The target is a DUF465 domain-containing protein from Thermodesulfobacteriota.

Target sequence: MEPRDEAIAKILVKESEEFRREMEAHQRYERILEELNRRPHLTPEEEMERKKIQKLKLAGKDRMARMILAYRKAHPEVGS

Starting nanobody, numbered sequentially: EVQLVESGGGLVQAGGSLRLSCVASGIDISDNLIAWYRQPPGNERDWVATIFNRYKQYADSVKGRFTVSRDNAKNTLYLQMNSLEPEDTATYYCWDEGRSIWGQGTLVTVSS

This is the structural model for those sequences.
């Protein structure tokens, strides 16, 4: 994450309920992935579950990135 | 069009139980992560529980009292709430993590 975007993310954590929810959801996905990644072998079902959680995690990151971009466009002096 | 519709809310005395439902349309709940949130009067929405296949996660405040489950054939998510406390009073929502879509909410009031 770029330093400017990281600064905006800190602002959004304080100012946006929606951004906080996405951040918290991301942390919940991370916990599931950490559990799966500790296992030496995954069943085919567990591999599919990992891929699904990875996709959901990426979708949430994409929504957060869009919120950061929208904030940056509305506040061009932040992190410039 | 994706819609989530919550139901099953009502007035219950402390120590009582309720079962909430969230019926989804336009998406398949077996392929999506859907969570329960609640909004106490005058507060932000707080995360309650999430289900994905066998993975169930709960907020600390509801662990041991609430159980999330699903019925894929009915495309429905459930929240079984036991040992209800007045602090559980809130409007309960389901939320589609992948699309960031909310239901309309169902009100739960727990009287002492």
């Amino acid at each position: 994450m770029e330093p400017r975007d990281e600064a905006i993310a800190k602002i959004l954590v304080k100012e946006s309920e929606e951004f906080r929810r996405e951040m918290e959801a991301h942390q919940r996905y991370e916990r599931i992935l950490e559990e799966l990644n500790r296992r030496p072998h995954l069943t085919p079902e567990e591999e599919m579950e990992r891929k699904k959680i990875q996709k959901l995690k990426l979708a949430g990151k994409d929504r957060m990135a869009r919120m950061i971009l929208a904030y940056r466009k509305a506040h061009p002096e932040v992190g410039s | 069009e994706v819609q989530l519709v919550e139901s099953g809310g009502g007035l219950v005395q402390a120590g009582g139980s309720l079962r909430l439902s969230c019926v989804a349309s336009g998406i398949d709940i077996s392929d999506n992560l859907i969570a329960w949130y609640r909004q106490p009067p005058g507060n932000e929405r707080d995360w309650v529980a999430t289900i994905f296949n066998r993975y169930k996660q709960y907020a600390d405040s509801v662990k041991g009292r609430f159980t999330v489950s699903r019925d894929n054939a009915k495309n429905t998510l459930y929240l079984q709430m036991n040992s209800l406390e007045p602090e559980d009073t809130a409007t309960y929502y389901c939320w589609d993590e992948g699309r960031s879509i909310w239901g309309q909410g169902t009100l739960v009031t727990v009287s002492s």

Every structure and every effect on binding described here is predicted by computation, not measured.

Problem: What happens when the binder's CDR2 takes F to I at position 52?

Solution: The mutant ranks lower than the start, which remains the working design. The ring lies against the target's E49, K52 and I53, while isoleucine keeps I53 and shifts toward Y29 and I32. The smaller, branched side chain may fill this space less well.

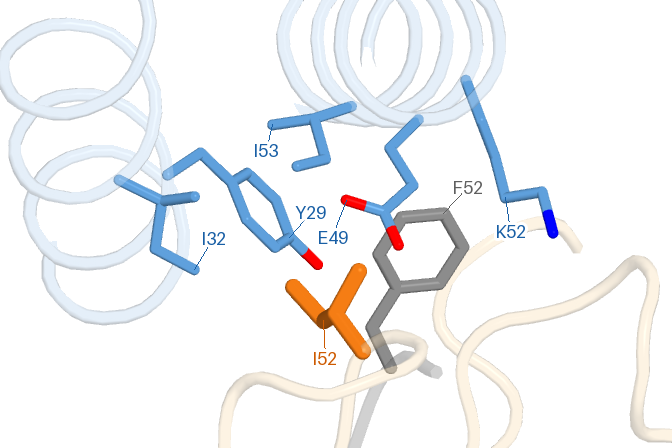
F to I at position 52, old side chain gray and new orange, with target Y29, I32, E49, K52 and I53 in blue. Throughout, dashed lines are the polar contacts of just the one model drawn; a bond that most other predictions lack is treated as absent in the text.

Problem: What about D to E at position 31 with F to E at position 52?

Solution: This ranks far lower, with no reliable placement on the target. Binder D31 normally makes a backbone hydrogen bond to target K52. A charge replacing the packed ring seems the harsher edit, but the two are not separated.

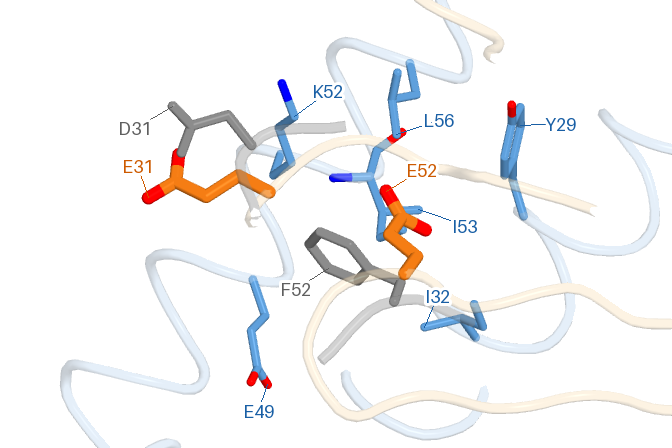
D to E at position 31 and F to E at position 52, overlaid on the earlier pose near target K52 and I53.

Problem: Suppose we combine Q to Y at position 57, E to D at position 97 and G to Y at position 98?

Solution: The combination ranks far lower. In the working design, Q57 meets target R28 and I32, and E97 hydrogen-bonds to target Y29. The mutant's docking is too uncertain to show which edit matters.

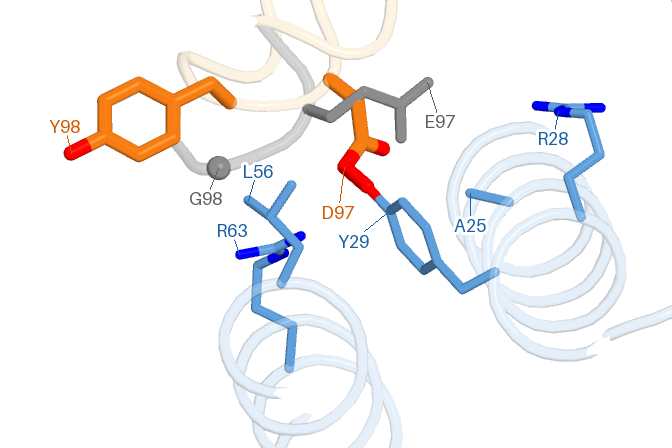
E to D at position 97 and G to Y at position 98, near target Y29, L56 and R63.

Problem: How does N to L at position 53 fare?

Solution: It ranks lower. Asparagine hydrogen-bonds to target E49, whereas leucine only rests against E49 and K52. Its packing apparently does not repay the lost bond.

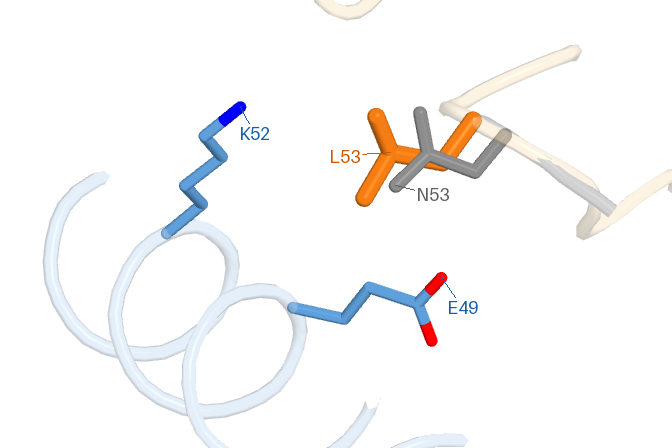
N to L at position 53, beside target E49 and K52.

Problem: In CDR1, what follows from L to S at position 33?

Solution: The mutant ranks higher and becomes the working design. Leucine touches target Y29 and L56, and serine keeps only L56. Meanwhile, binder D31 trades its backbone bond to target K52 for a salt bridge, and binder S100 reaches target R63. A smaller residue may let the neighboring loops settle closer.

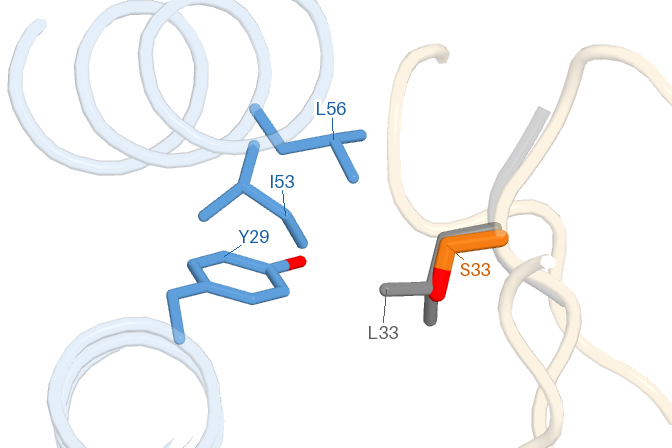
L to S at position 33, with target Y29, I53 and L56.

Problem: What comes of D to Q at position 31, R to N at position 54 and G to W at position 98?

Solution: Together they rank far lower, leaving no trustworthy model of the complex. The first two edits remove charges that pair with target K52, E46 and E49. The third adds bulk where glycine's backbone bonds to target R63. Any could contribute.

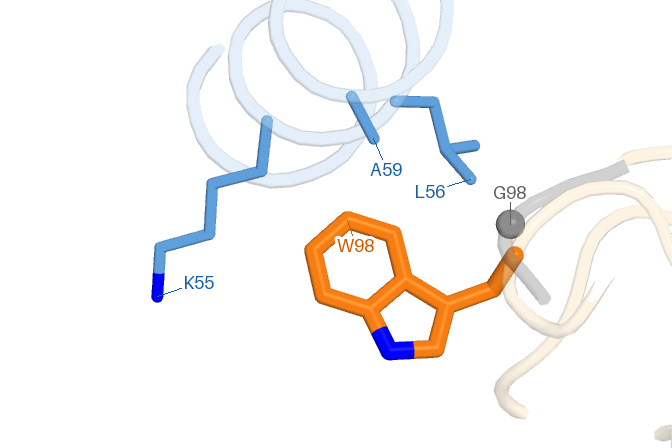
G to W at position 98, near target K55, L56 and A59.

Problem: And D to K at position 28, F to L at position 52 and R to T at position 99?

Solution: This mutant ranks lower. Leucine keeps target I53 and L56 but exchanges E49 and K52 for Y29, and binder D31 loses its salt bridge. The other edited positions hardly meet the target, so suspicion falls on position 52, without proof.

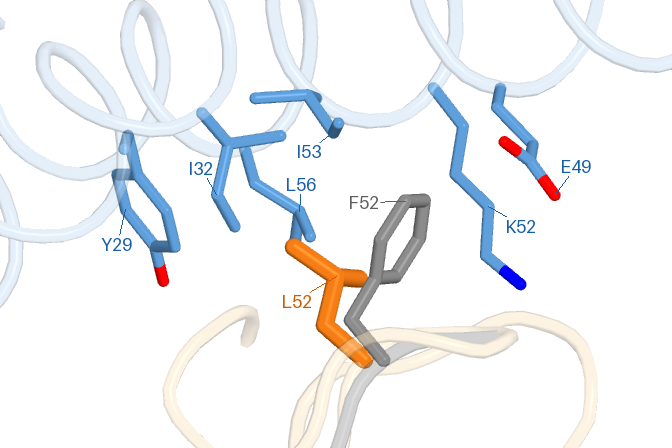
F to L at position 52, among target Y29, E49, K52, I53 and L56.

Problem: What does F to D at position 52 do alone?

Solution: It ranks far lower, and no dependable pose emerges. The ring sits against target E49, K52, I53 and L56. Aspartate would probably bury a charge beside hydrophobic side chains and another acid.

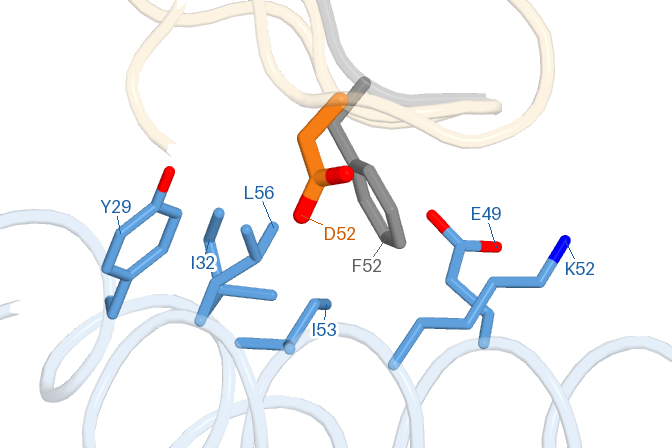
F to D at position 52, facing target E49, K52, I53 and L56.

Problem: What if R to N at position 54 is the only edit?

Solution: The result ranks far lower. Arginine forms salt bridges with target E46 and E49, despite the nearby positive R39. Asparagine holds no lasting contact, and binder Y55 loses its hydrogen bond to target E49. A short, neutral, polar side chain seems unable to engage this patch.

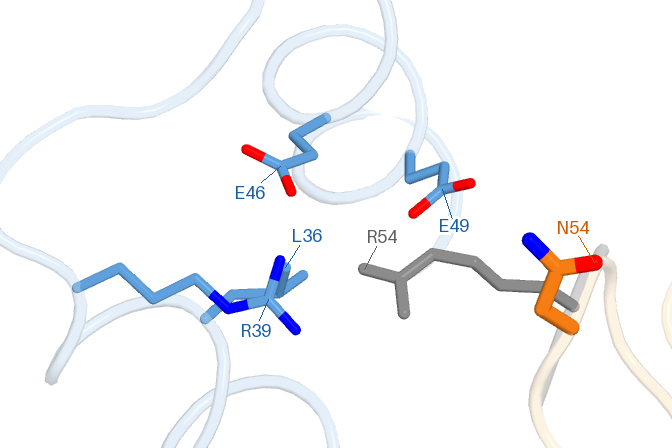
R to N at position 54, with target R39, E46 and E49.

Problem: Where do N to F at position 53 and S to R at position 100 take us?

Solution: The pair ranks higher, and both edits join the working design. Phenylalanine gives up the hydrogen bond to target E49 and lies along E49 and K52. Arginine keeps serine's contact with target R63 and adds a salt bridge to E22, though it approaches the like charges of R21 and R63. Either edit, or both, could supply the gain.

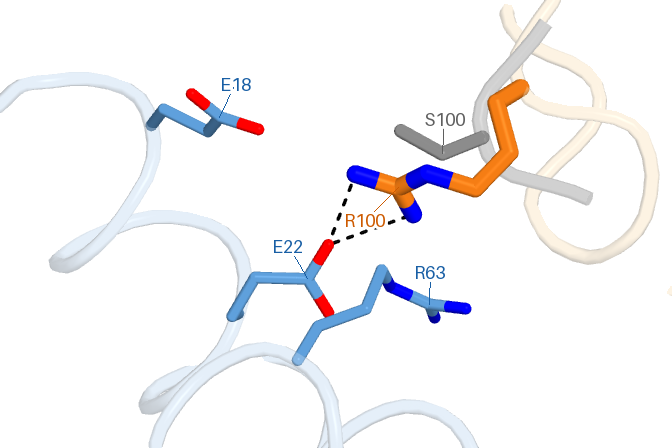
S to R at position 100, near target E18, E22 and R63.

Problem: How does CDR3 respond to E to F at position 97, G to R at position 98 and R to E at position 100?

Solution: The mutant ranks far lower and cannot be placed with confidence. It removes the acid that bonds to target R28 and Y29, and reverses the charge facing target E22. Mismatched charges are a plausible cause.

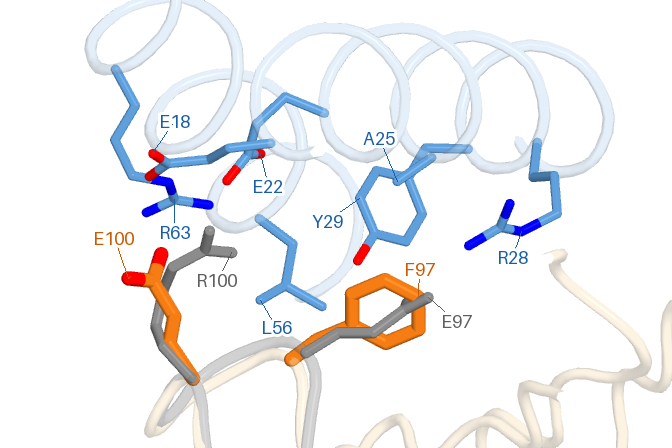
E to F at position 97 and R to E at position 100, overlaid on the earlier pose near target E22, R28 and Y29.

Problem: What of Y to K at position 55, Q to W at position 57 and E to N at position 97?

Solution: These rank far lower, with the binding geometry unresolved. All three replace residues with established contacts: binder Y55 with target I32, L36 and E49, Q57 with target R28 and I32, and E97 with target R28 and Y29. Their separate costs are unknown.

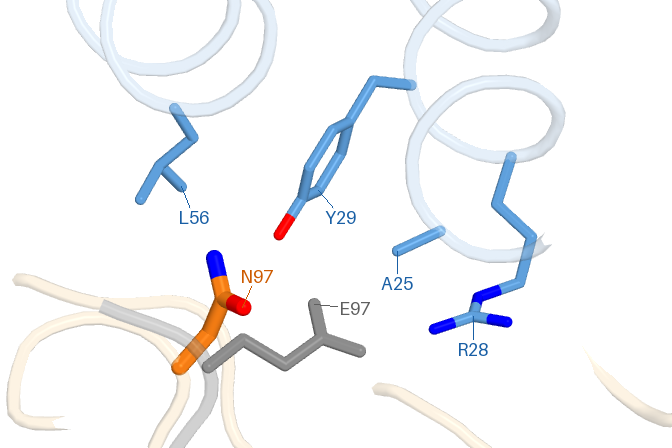
E to N at position 97, overlaid on the earlier pose beside target R28 and Y29.

Problem: Suppose we pair D to W at position 31 with R to G at position 100?

Solution: That ranks far lower. Tryptophan leans on target M48 and K52, while glycine makes no stable contact. The salt bridges to target K52 and E22 both disappear, which probably outweighs the new packing.

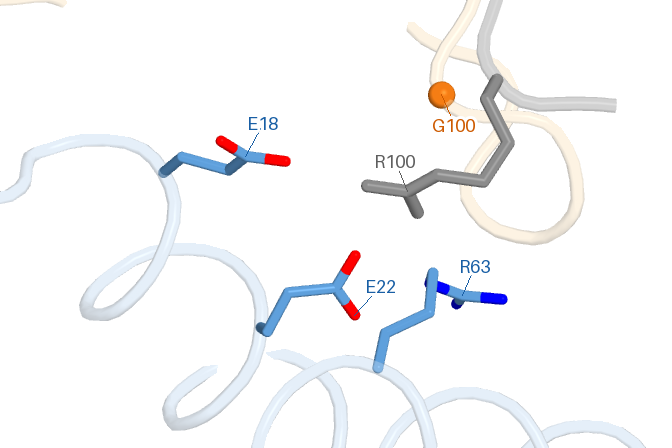
R to G at position 100, with target E18, E22 and R63.

Problem: What results from D to E at position 31 with R to L at position 54?

Solution: The mutant ranks about level, so the working design stays. Glutamate only grazes target K52, and leucine replaces arginine's salt bridges with packing against target E45, E46 and E49. Nonpolar contact along those glutamates may substitute for charge pairing.

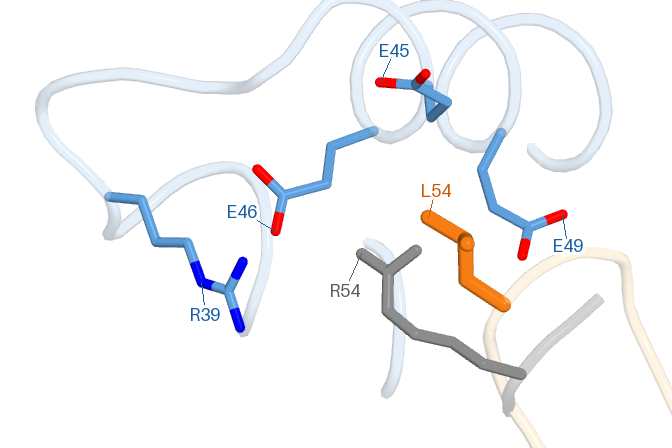
R to L at position 54, near target E45, E46 and E49.

Problem: How about F to I at position 52, G to D at position 98 and R to A at position 99?

Solution: This ranks higher and is the new working design. Isoleucine keeps target I53 but lets go of K52 and L56. Aspartate forms a salt bridge to target K52, where glycine merely brushed L56, and binder S33 gains a hydrogen bond to target Y29. Position 99 has no steady contact before or after. Since the isoleucine edit alone ranks lower in the starting design, the new bridge is an attractive explanation, though no mutant isolates it.

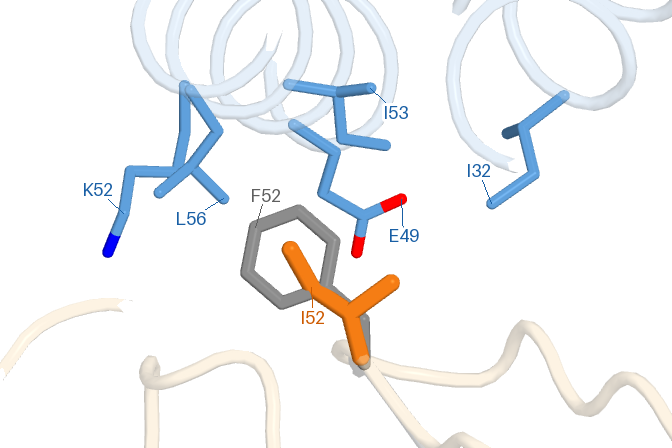
F to I at position 52, among target K52, I53 and L56.

Problem: What is the effect of E to H at position 97?

Solution: The ranking is essentially unchanged, and the edit is not kept. Histidine exchanges the salt bridge with target R28 for a hydrogen bond to E22 and contact with Y29, apparently an even trade.

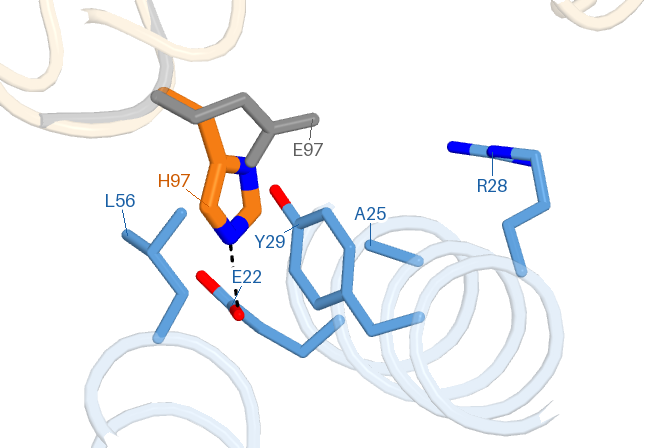
E to H at position 97, with target E22, R28 and Y29.

Problem: And R to K at position 54?

Solution: It ranks about the same, so arginine stays. Arginine here pairs with target E45 and E49, while lysine pairs with E46, close to R39. This acidic cluster seems to offer alternative partners.

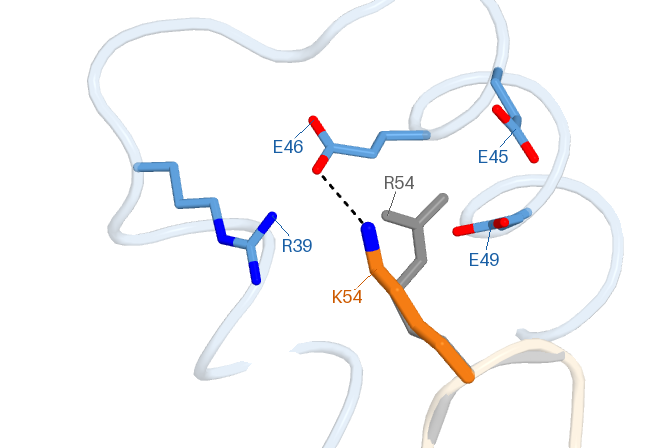
R to K at position 54, beside target R39, E45, E46 and E49.

The best design overall ranks far higher than the start, and its interface is confidently predicted. It carries S33, I52, F53, D98, A99 and R100.

Final sequence: EVQLVESGGGLVQAGGSLRLSCVASGIDISDNSIAWYRQPPGNERDWVATIIFRYKQYADSVKGRFTVSRDNAKNTLYLQMNSLEPEDTATYYCWDEDARIWGQGTLVTVSS

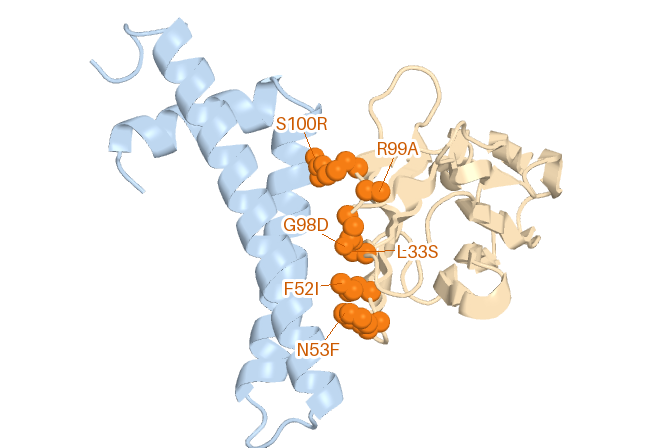
The final complex, target pale blue and binder pale orange, with side chains that differ from the start as orange spheres.

The predictions favor a binder that meets this target's helices with hydrophobic packing bordered by complementary charges. In CDR2, I52, F53 and Y55 together cover target I32, L36, E49, K52 and I53, while binder Q57 bonds to the backbone of target R28. Small, polar serine is preferred to leucine at position 33. Framework Y37, W47 and W102, with CDR3's W95, lie against target R21 and R28, although no edit tests them.

Around that core, the favored design sets D98 opposite target K52 and R100 opposite target E22, each adopted alongside other edits. Position 54 appears to need a side chain that engages the target's glutamates: arginine, lysine or possibly leucine. Position 97 accepts glutamate or histidine. For predicted binding, the clearest things to avoid are an acid at position 52 and asparagine at position 54, along with combinations that strip several established contacts without replacing them.